User: The target is acylphosphatase from Bacteroidota.

Target sequence: MKAVKISVRGKVQGVFFRASAKHQAKSLSLVGWCRNEADGSVLINIEGKEQDVNDFIDWCSLGPELSKVEEVMVELIPVTQGFEDFEIRR

Starting nanobody, numbered sequentially along the chain: QVQLQESGGGLVQPGGSLRLSCAASGSFTGIHFGGWYRQVPGKERELVATIASNGKTYFADSARGRFTISRGNAKNTVYLQMNNLKPEDTAVYYCWSLVVGEIYTTTWGQGTQVTVSS

Computed backbone of the complex, before any changes:
């Protein structure tokens, strides 16, 4: 099990990033959340099997078709097992 | 303290080939995700190709079928092989990588000029 906090910067808001992230997370059986940040970034908290978390990080580095990902930062965080689904937060 | 250094750029005739290299140096444990962007002066950077941690690749439409992307055995080098080059491929090529440390961070190279001209 692995848990990460991901900050994604660039043209990443208003391009379906969060909806696409939810789709990706569900397809990889990952739980957590994502939200838009006031500084224009997307913040993602994700938890699941290590290889599936790594695959999600790879996806974030590319992003959905309309996005332009310019910066990614990933911080390892403690696994909580406190999530049952992946949700988009305000 | 990770630096990316591009090499392999230069002047080539239309139809020619170049191999760009991106070498990571400094304190790190590897490259998680590698990519190449290019930029024509006065225009935005555009994605050319990427290679994921599991080896899966992606190519922009302009590069698909002509370019390939790969890793070196030590996973600290990313290569872009460019074949059948066209004048519209003229740009500064930047490597861009998600580098693994205590925190994974993206890092850009300084760029290498590719000029396709007769």
């Amino acid at each position: 099990m692995k848990a990460v906090k991901i900050s994604v910067r660039g043209k990443v808001q208003g391009v379906f990033f969060r909806a696409s992230a939810k789709h990706q997370a569900k397809s990889l059986s990952l739980v957590g959340w994502c939200r838009n940040e006031a500084d224009g970034s997307v913040l993602i908290n994700i938890e699941g099997k290590e290889q599936d978390v790594n695959d999600f990080i790879d996806w974030c580095s590319l992003g959905p078709e309309l996005s332009k990902v310019e910066e990614v930062m990933v911080e390892l965080i403690p696994v909580t097992q406190g999530f049952e689904d992946f949700e988009i937060r305000r | 303290q990770v630096q990316l250094q591009e090499s392999g750029g230069g002047l080539v005739q239309p139809g020619g080939s170049l191999r760009l290299s991106c070498a990571a140096s400094g304190s790190f444990t590897g490259i998680h995700f590698g990519g190449w962007y290019r930029q024509v002066p006065g225009k935005e950077r555009e994605l050319v190709a990427t290679i994921a941690s599991n080896g899966k690749t992606y190519f922009a439409d302009s590069a698909r079928g002509r370019f390939t992307i790969s890793r070196g055995n030590a996973k600290n080098t990313v290569y872009l092989q460019m074949n059948n080059l066209k004048p519209e491929d003229t740009a500064v090529y930047y490597c861009w990588s998600l580098v693994v440390g205590e925190i994974y961070t993206t890092t850009w190279g300084q760029g290498t000029q590719v000029t396709v001209s007769s």

All structures and outcomes here are model predictions, untested by experiment.

What happens with Y104T in the nanobody?

Model: Y104T is predicted to be strongly deleterious. In the parent sequence, Y104 of CDR3 hydrogen-bonds to the target's K2, packs against target V74 and pairs with that strand residue backbone to backbone. With threonine, no reliable binding pose emerges. Threonine retains a hydroxyl and the same backbone groups, so the likely loss is the reach and broad surface of the aromatic ring.

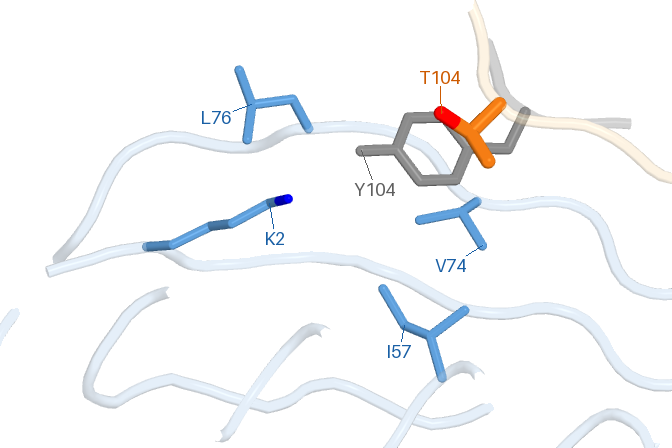
Y104T beside target K2, I57, V74 and L76, with the old side chain gray, the new one orange and target residues blue. Only one of the repeated predictions is pictured each time, with dashes for its possible hydrogen bonds; the text goes by what most predictions agree on, which may be fewer bonds.

User: How does F33L in CDR1 fare?

Model: It is also predicted to be strongly deleterious. The binder's F33 rests against D58 and S61 on a target helix, and the leucine variant cannot be placed on the target with confidence. Leucine is hydrophobic too, but smaller and branched, which suggests that the shape of the flat ring matters.

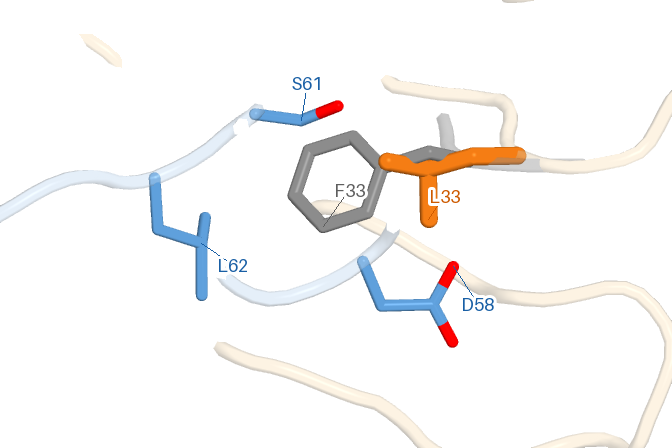
F33L with target D58, S61 and L62.

User: What about T106R in CDR3?

Model: The prediction is strongly deleterious. The binder's T106 lies along a target strand, packing on E71 and V72. It pairs with V72 through its backbone and also hydrogen-bonds to that residue's backbone through its side chain. Arginine might seem to suit the acidic E71, yet the complex has no dependable pose. A long side chain probably cannot replace a short hydroxyl-bearing one so close to the strand.

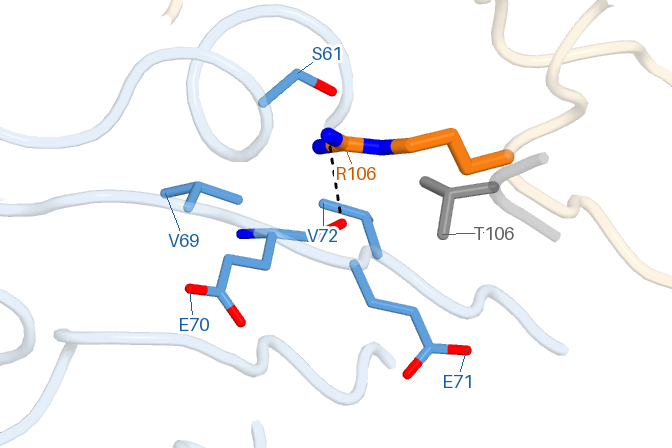
T106R with target S61, V69, E70, E71 and V72.

User: And proline at binder position 33, F33P?

Model: F33P is predicted to be highly deleterious. It removes the ring that lies on target D58 and S61, and the model finds no convincing arrangement of the two proteins. Proline also restricts the backbone and lacks an amide hydrogen, so it may distort CDR1 as well.

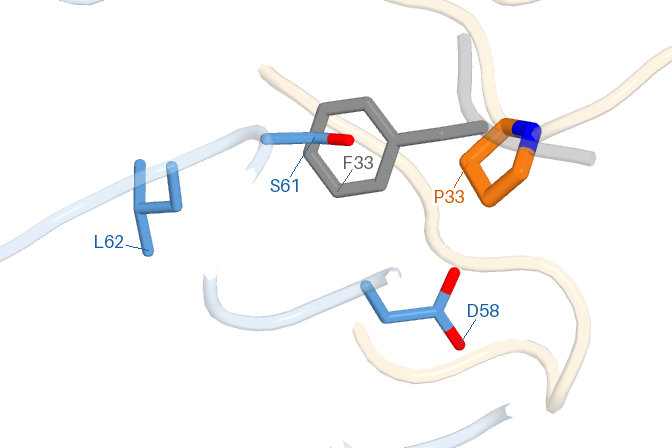
F33P laid onto the earlier design's pose, with target D58, S61 and L62.

User: What does A52L do in CDR2?

Model: This substitution is predicted to be strongly beneficial, and it enters the parent sequence. Alanine packs against the target's D58, and leucine does the same with a larger side chain. Nearby, binder F33 trades its contact with target D58 for packing on I57 and V72, while binder Y104 loses its hydrogen bond to target K2. A plausible reading is that the extra bulk fills space over the helix and helps F33 settle against more hydrophobic partners.

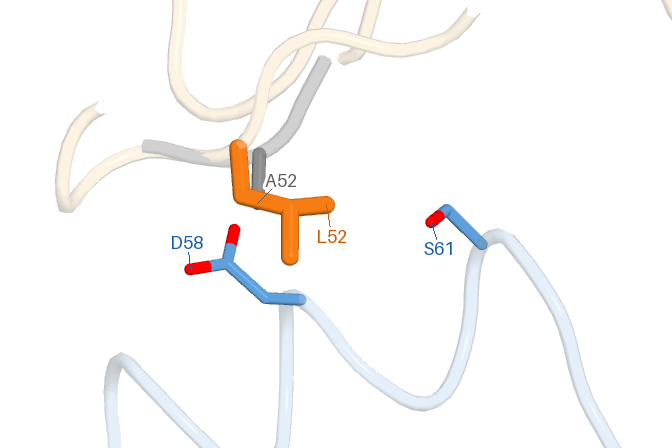
A52L with target D58 and S61.

User: With L52 in place, what comes of T106Y?

Model: A strongly deleterious effect is predicted. The threonine's close packing and hydrogen bonding at target V72 give way to an uncertain pose. Tyrosine has a hydroxyl, but carries it at the far end of a bulky ring. As with arginine, the side chain is probably too large for a position pressed against the target's strand.

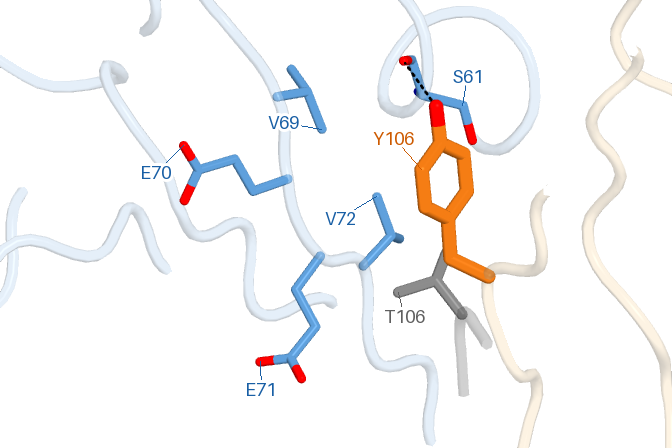
T106Y with target S61, V69, E70, E71 and V72.

User: How about L98V in CDR3?

Model: L98V is predicted to be strongly deleterious. The binder's L98 packs on the target's V72, and with valine there is no trustworthy model of the complex. Valine is shorter and branches closer to the backbone, so it may fail to reach the target or to support the neighbouring binder side chains.

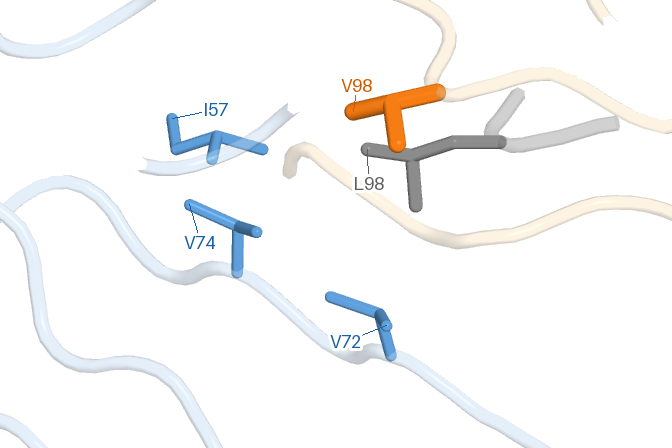
L98V with target I57, V72 and V74.

User: What is the effect of F33Y?

Model: It comes out as strongly deleterious in the predictions. Binder F33 now packs on target I57, S61 and V72. Tyrosine keeps I57 and S61 but touches D58 in place of V72. Along CDR3, T106 also stops packing on target V72, while T105 gains contact with target M73. The added hydroxyl may be poorly accommodated by the hydrophobic surface between helix and strand, shifting the ring away from it.

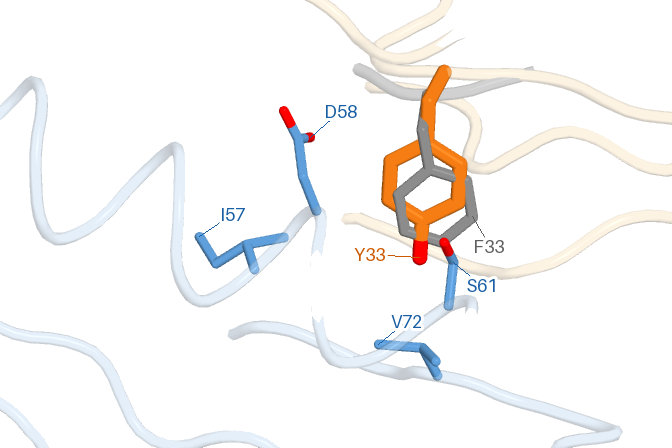
F33Y with target I57, D58, S61 and V72.

User: What does the trial of Y104W show?

Model: Y104W is predicted to be beneficial, and the parent sequence now carries it along with A52L. Tryptophan preserves the backbone pairing with target V74 and the packing that tyrosine makes at this stage on V74 and L76. Elsewhere, binder L98 loses its packing on target V72. No new partner explains the gain, but the larger ring may cover the same hydrophobic patch more fully, which would also fit the poor result with threonine.

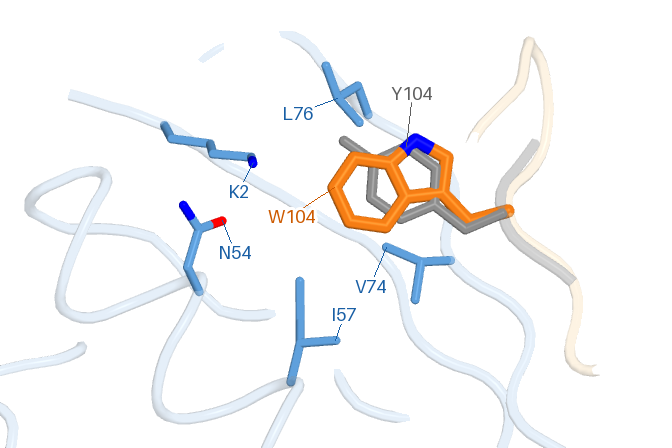
Y104W with target K2, N54, I57, V74 and L76.

User: And the neighbouring substitution, T105R?

Model: That is predicted to be neutral, so T105 stays. The threonine only grazes target E71, V72 and M73, whereas arginine forms a salt bridge with E71 and packs on M73. These additions bring no net gain, perhaps because an exposed charge pair barely repays the cost of shedding water and ordering a flexible side chain.

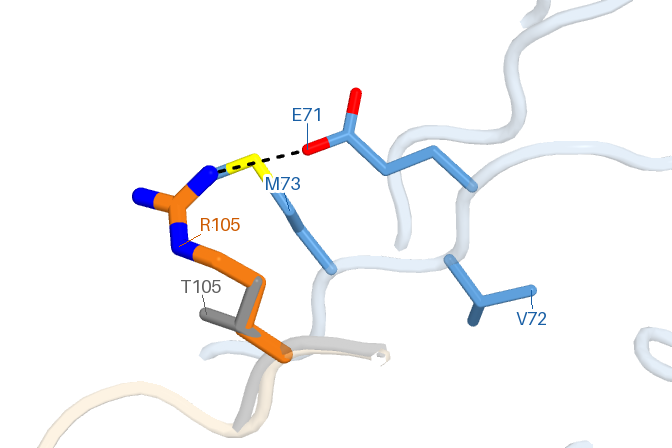
T105R with target E71, V72 and M73.

User: What happens with F33I?

Model: The predicted effect is strongly deleterious. Where phenylalanine packs on target I57, S61 and V72, isoleucine packs only on D58. Binder H32 loses its hydrogen bond to the backbone of target N54 and its packing on I57, and binder T106 loses its packing on V72. New contacts from binder L98, W104 and T106 to target V72, I57 and E71, respectively, do not compensate. Taken with the leucine, proline and tyrosine variants, this suggests that the site needs a flat ring with no polar tip.

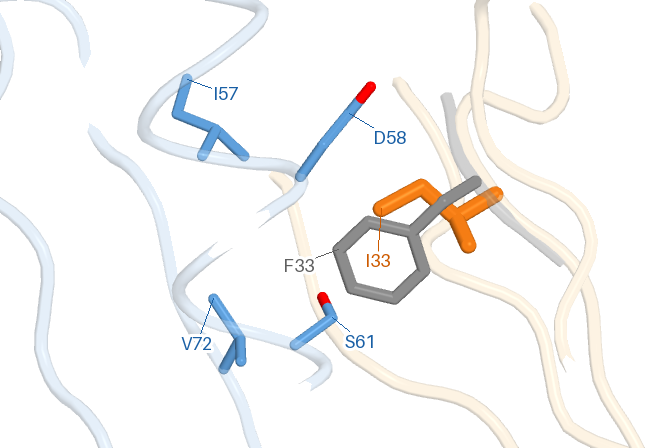
F33I with target I57, D58, S61 and V72.

User: How does L52Y compare with the parent sequence?

Model: L52Y is predicted to be neutral, and leucine is retained. Tyrosine packs on target D58 just as leucine does, with no other change in contacts. This binder position seems to benefit from more bulk than alanine offers, without being particular about whether that bulk is aliphatic or aromatic.

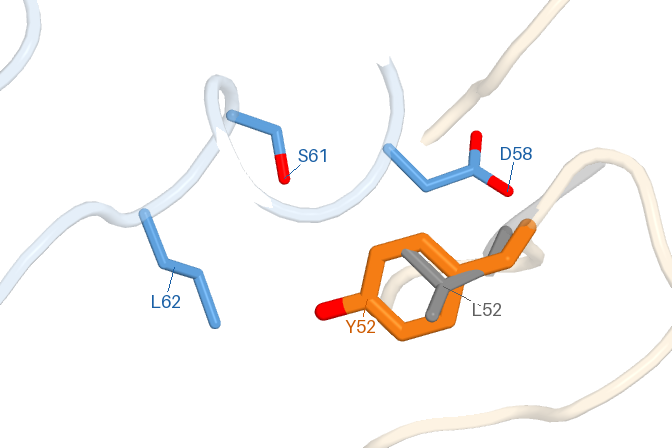
L52Y with target D58, S61 and L62.

User: What about T106S?

Model: The prediction is neutral, and the parent sequence keeps T106. Serine maintains the backbone pairing, the side-chain hydrogen bond and the packing at target V72. Binder E44 gains packing on target K68, and binder W96 on target E71 and V72, with no overall benefit. Set against arginine and tyrosine, this suggests that a small side chain with a hydroxyl near the backbone suits the site, and that threonine's methyl group is dispensable.

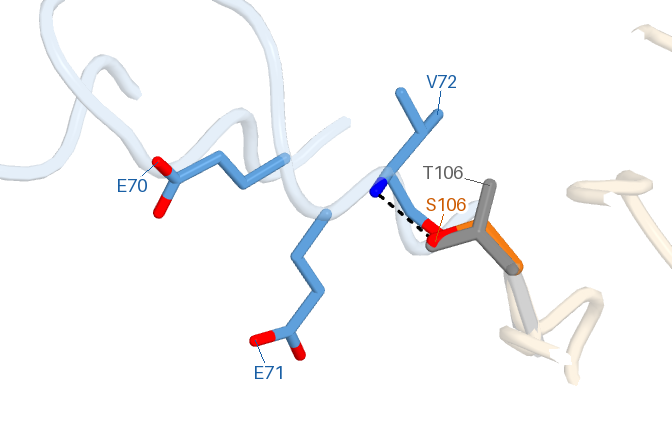
T106S with target E70, E71 and V72.

User: What does L98V do now that the parent sequence has W104?

Model: It is again predicted to be strongly deleterious. Here the binder's L98 makes only glancing contact with target I57, V72 and V74, yet valine still leaves the binding pose unresolved. Such light contacts do not explain so large an effect. Leucine may help shape CDR3 or brace the residues that meet the target.

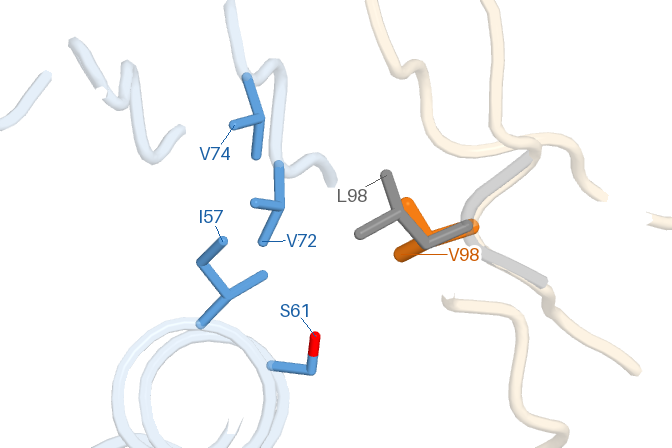
L98V with target I57, S61, V72 and V74.

User: How does H32F in CDR1 turn out?

Model: It is predicted to be neutral, so H32 remains. Histidine packs on target N54 and I57, and hydrogen-bonds to the N54 backbone and to D58. Phenylalanine keeps the packing and gives up the hydrogen bonds. Either those bonds contribute little, or the more hydrophobic ring makes up for them.

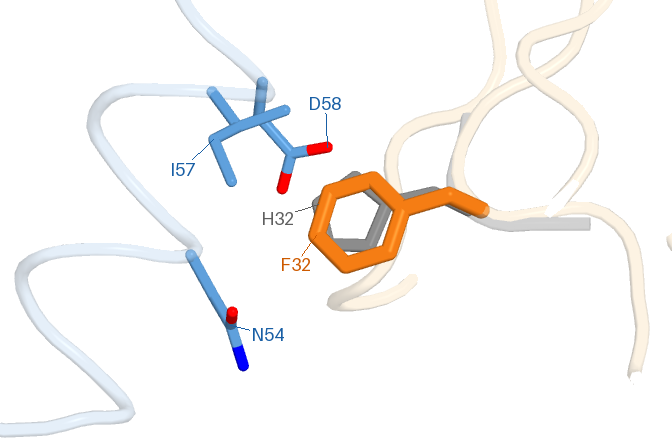
H32F with target N54, I57 and D58.

User: And T29Y, in the same loop?

Model: A neutral result is predicted, and the substitution is not carried forward. Neither threonine nor tyrosine makes lasting contact with the target from this position, so the larger side chain probably has nothing to pack against.

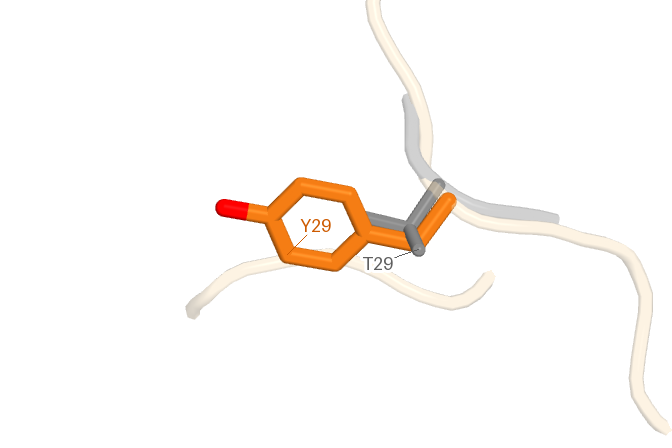
T29Y, with no target residue close enough to be drawn.

User: Which design is best overall, and what does this target want from a binder?

Model: The best is A52L/Y104W, which is predicted to be far better than the starting nanobody and has a confidently modelled interface.

Its sequence is: QVQLQESGGGLVQPGGSLRLSCAASGSFTGIHFGGWYRQVPGKERELVATILSNGKTYFADSARGRFTISRGNAKNTVYLQMNNLKPEDTAVYYCWSLVVGEIWTTTWGQGTQVTVSS

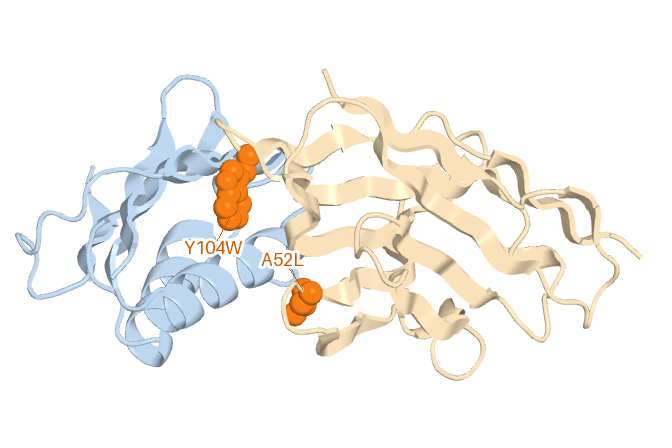
The whole final complex, with the target pale blue, the binder pale orange and the side chains that differ from the start as orange spheres.

The predictions favor a binder that covers the target helix spanning N54 to L62 while pairing with the adjacent strand at V72 and V74. On the strand, they favor a large aromatic side chain at binder position 104, preferably tryptophan, over target V74 and L76, and a small threonine or serine at binder position 106. Between helix and strand, they favor phenylalanine at binder position 33, against target I57, S61 and V72, and leucine at binder position 98 despite its light contact. Over the helix, binder position 52 does well with leucine or tyrosine against target D58, and position 32 accepts histidine or phenylalanine.

Other modelled contacts come from binder S53 to target D58, T50 and Y58 to target L62, E44 to target K68, I103 to target E75, and W96 and W108 around target E70. No trial varies these positions, so their preferences are unknown.

The substitutions to avoid are leucine, isoleucine, proline or tyrosine at binder position 33, valine at 98, threonine at 104 and bulky side chains at 106. An added salt bridge from position 105 or a larger side chain at position 29 brings no predicted gain. Overall, the predictions favor well-fitted hydrophobic packing around an intact backbone pairing with the target's strand.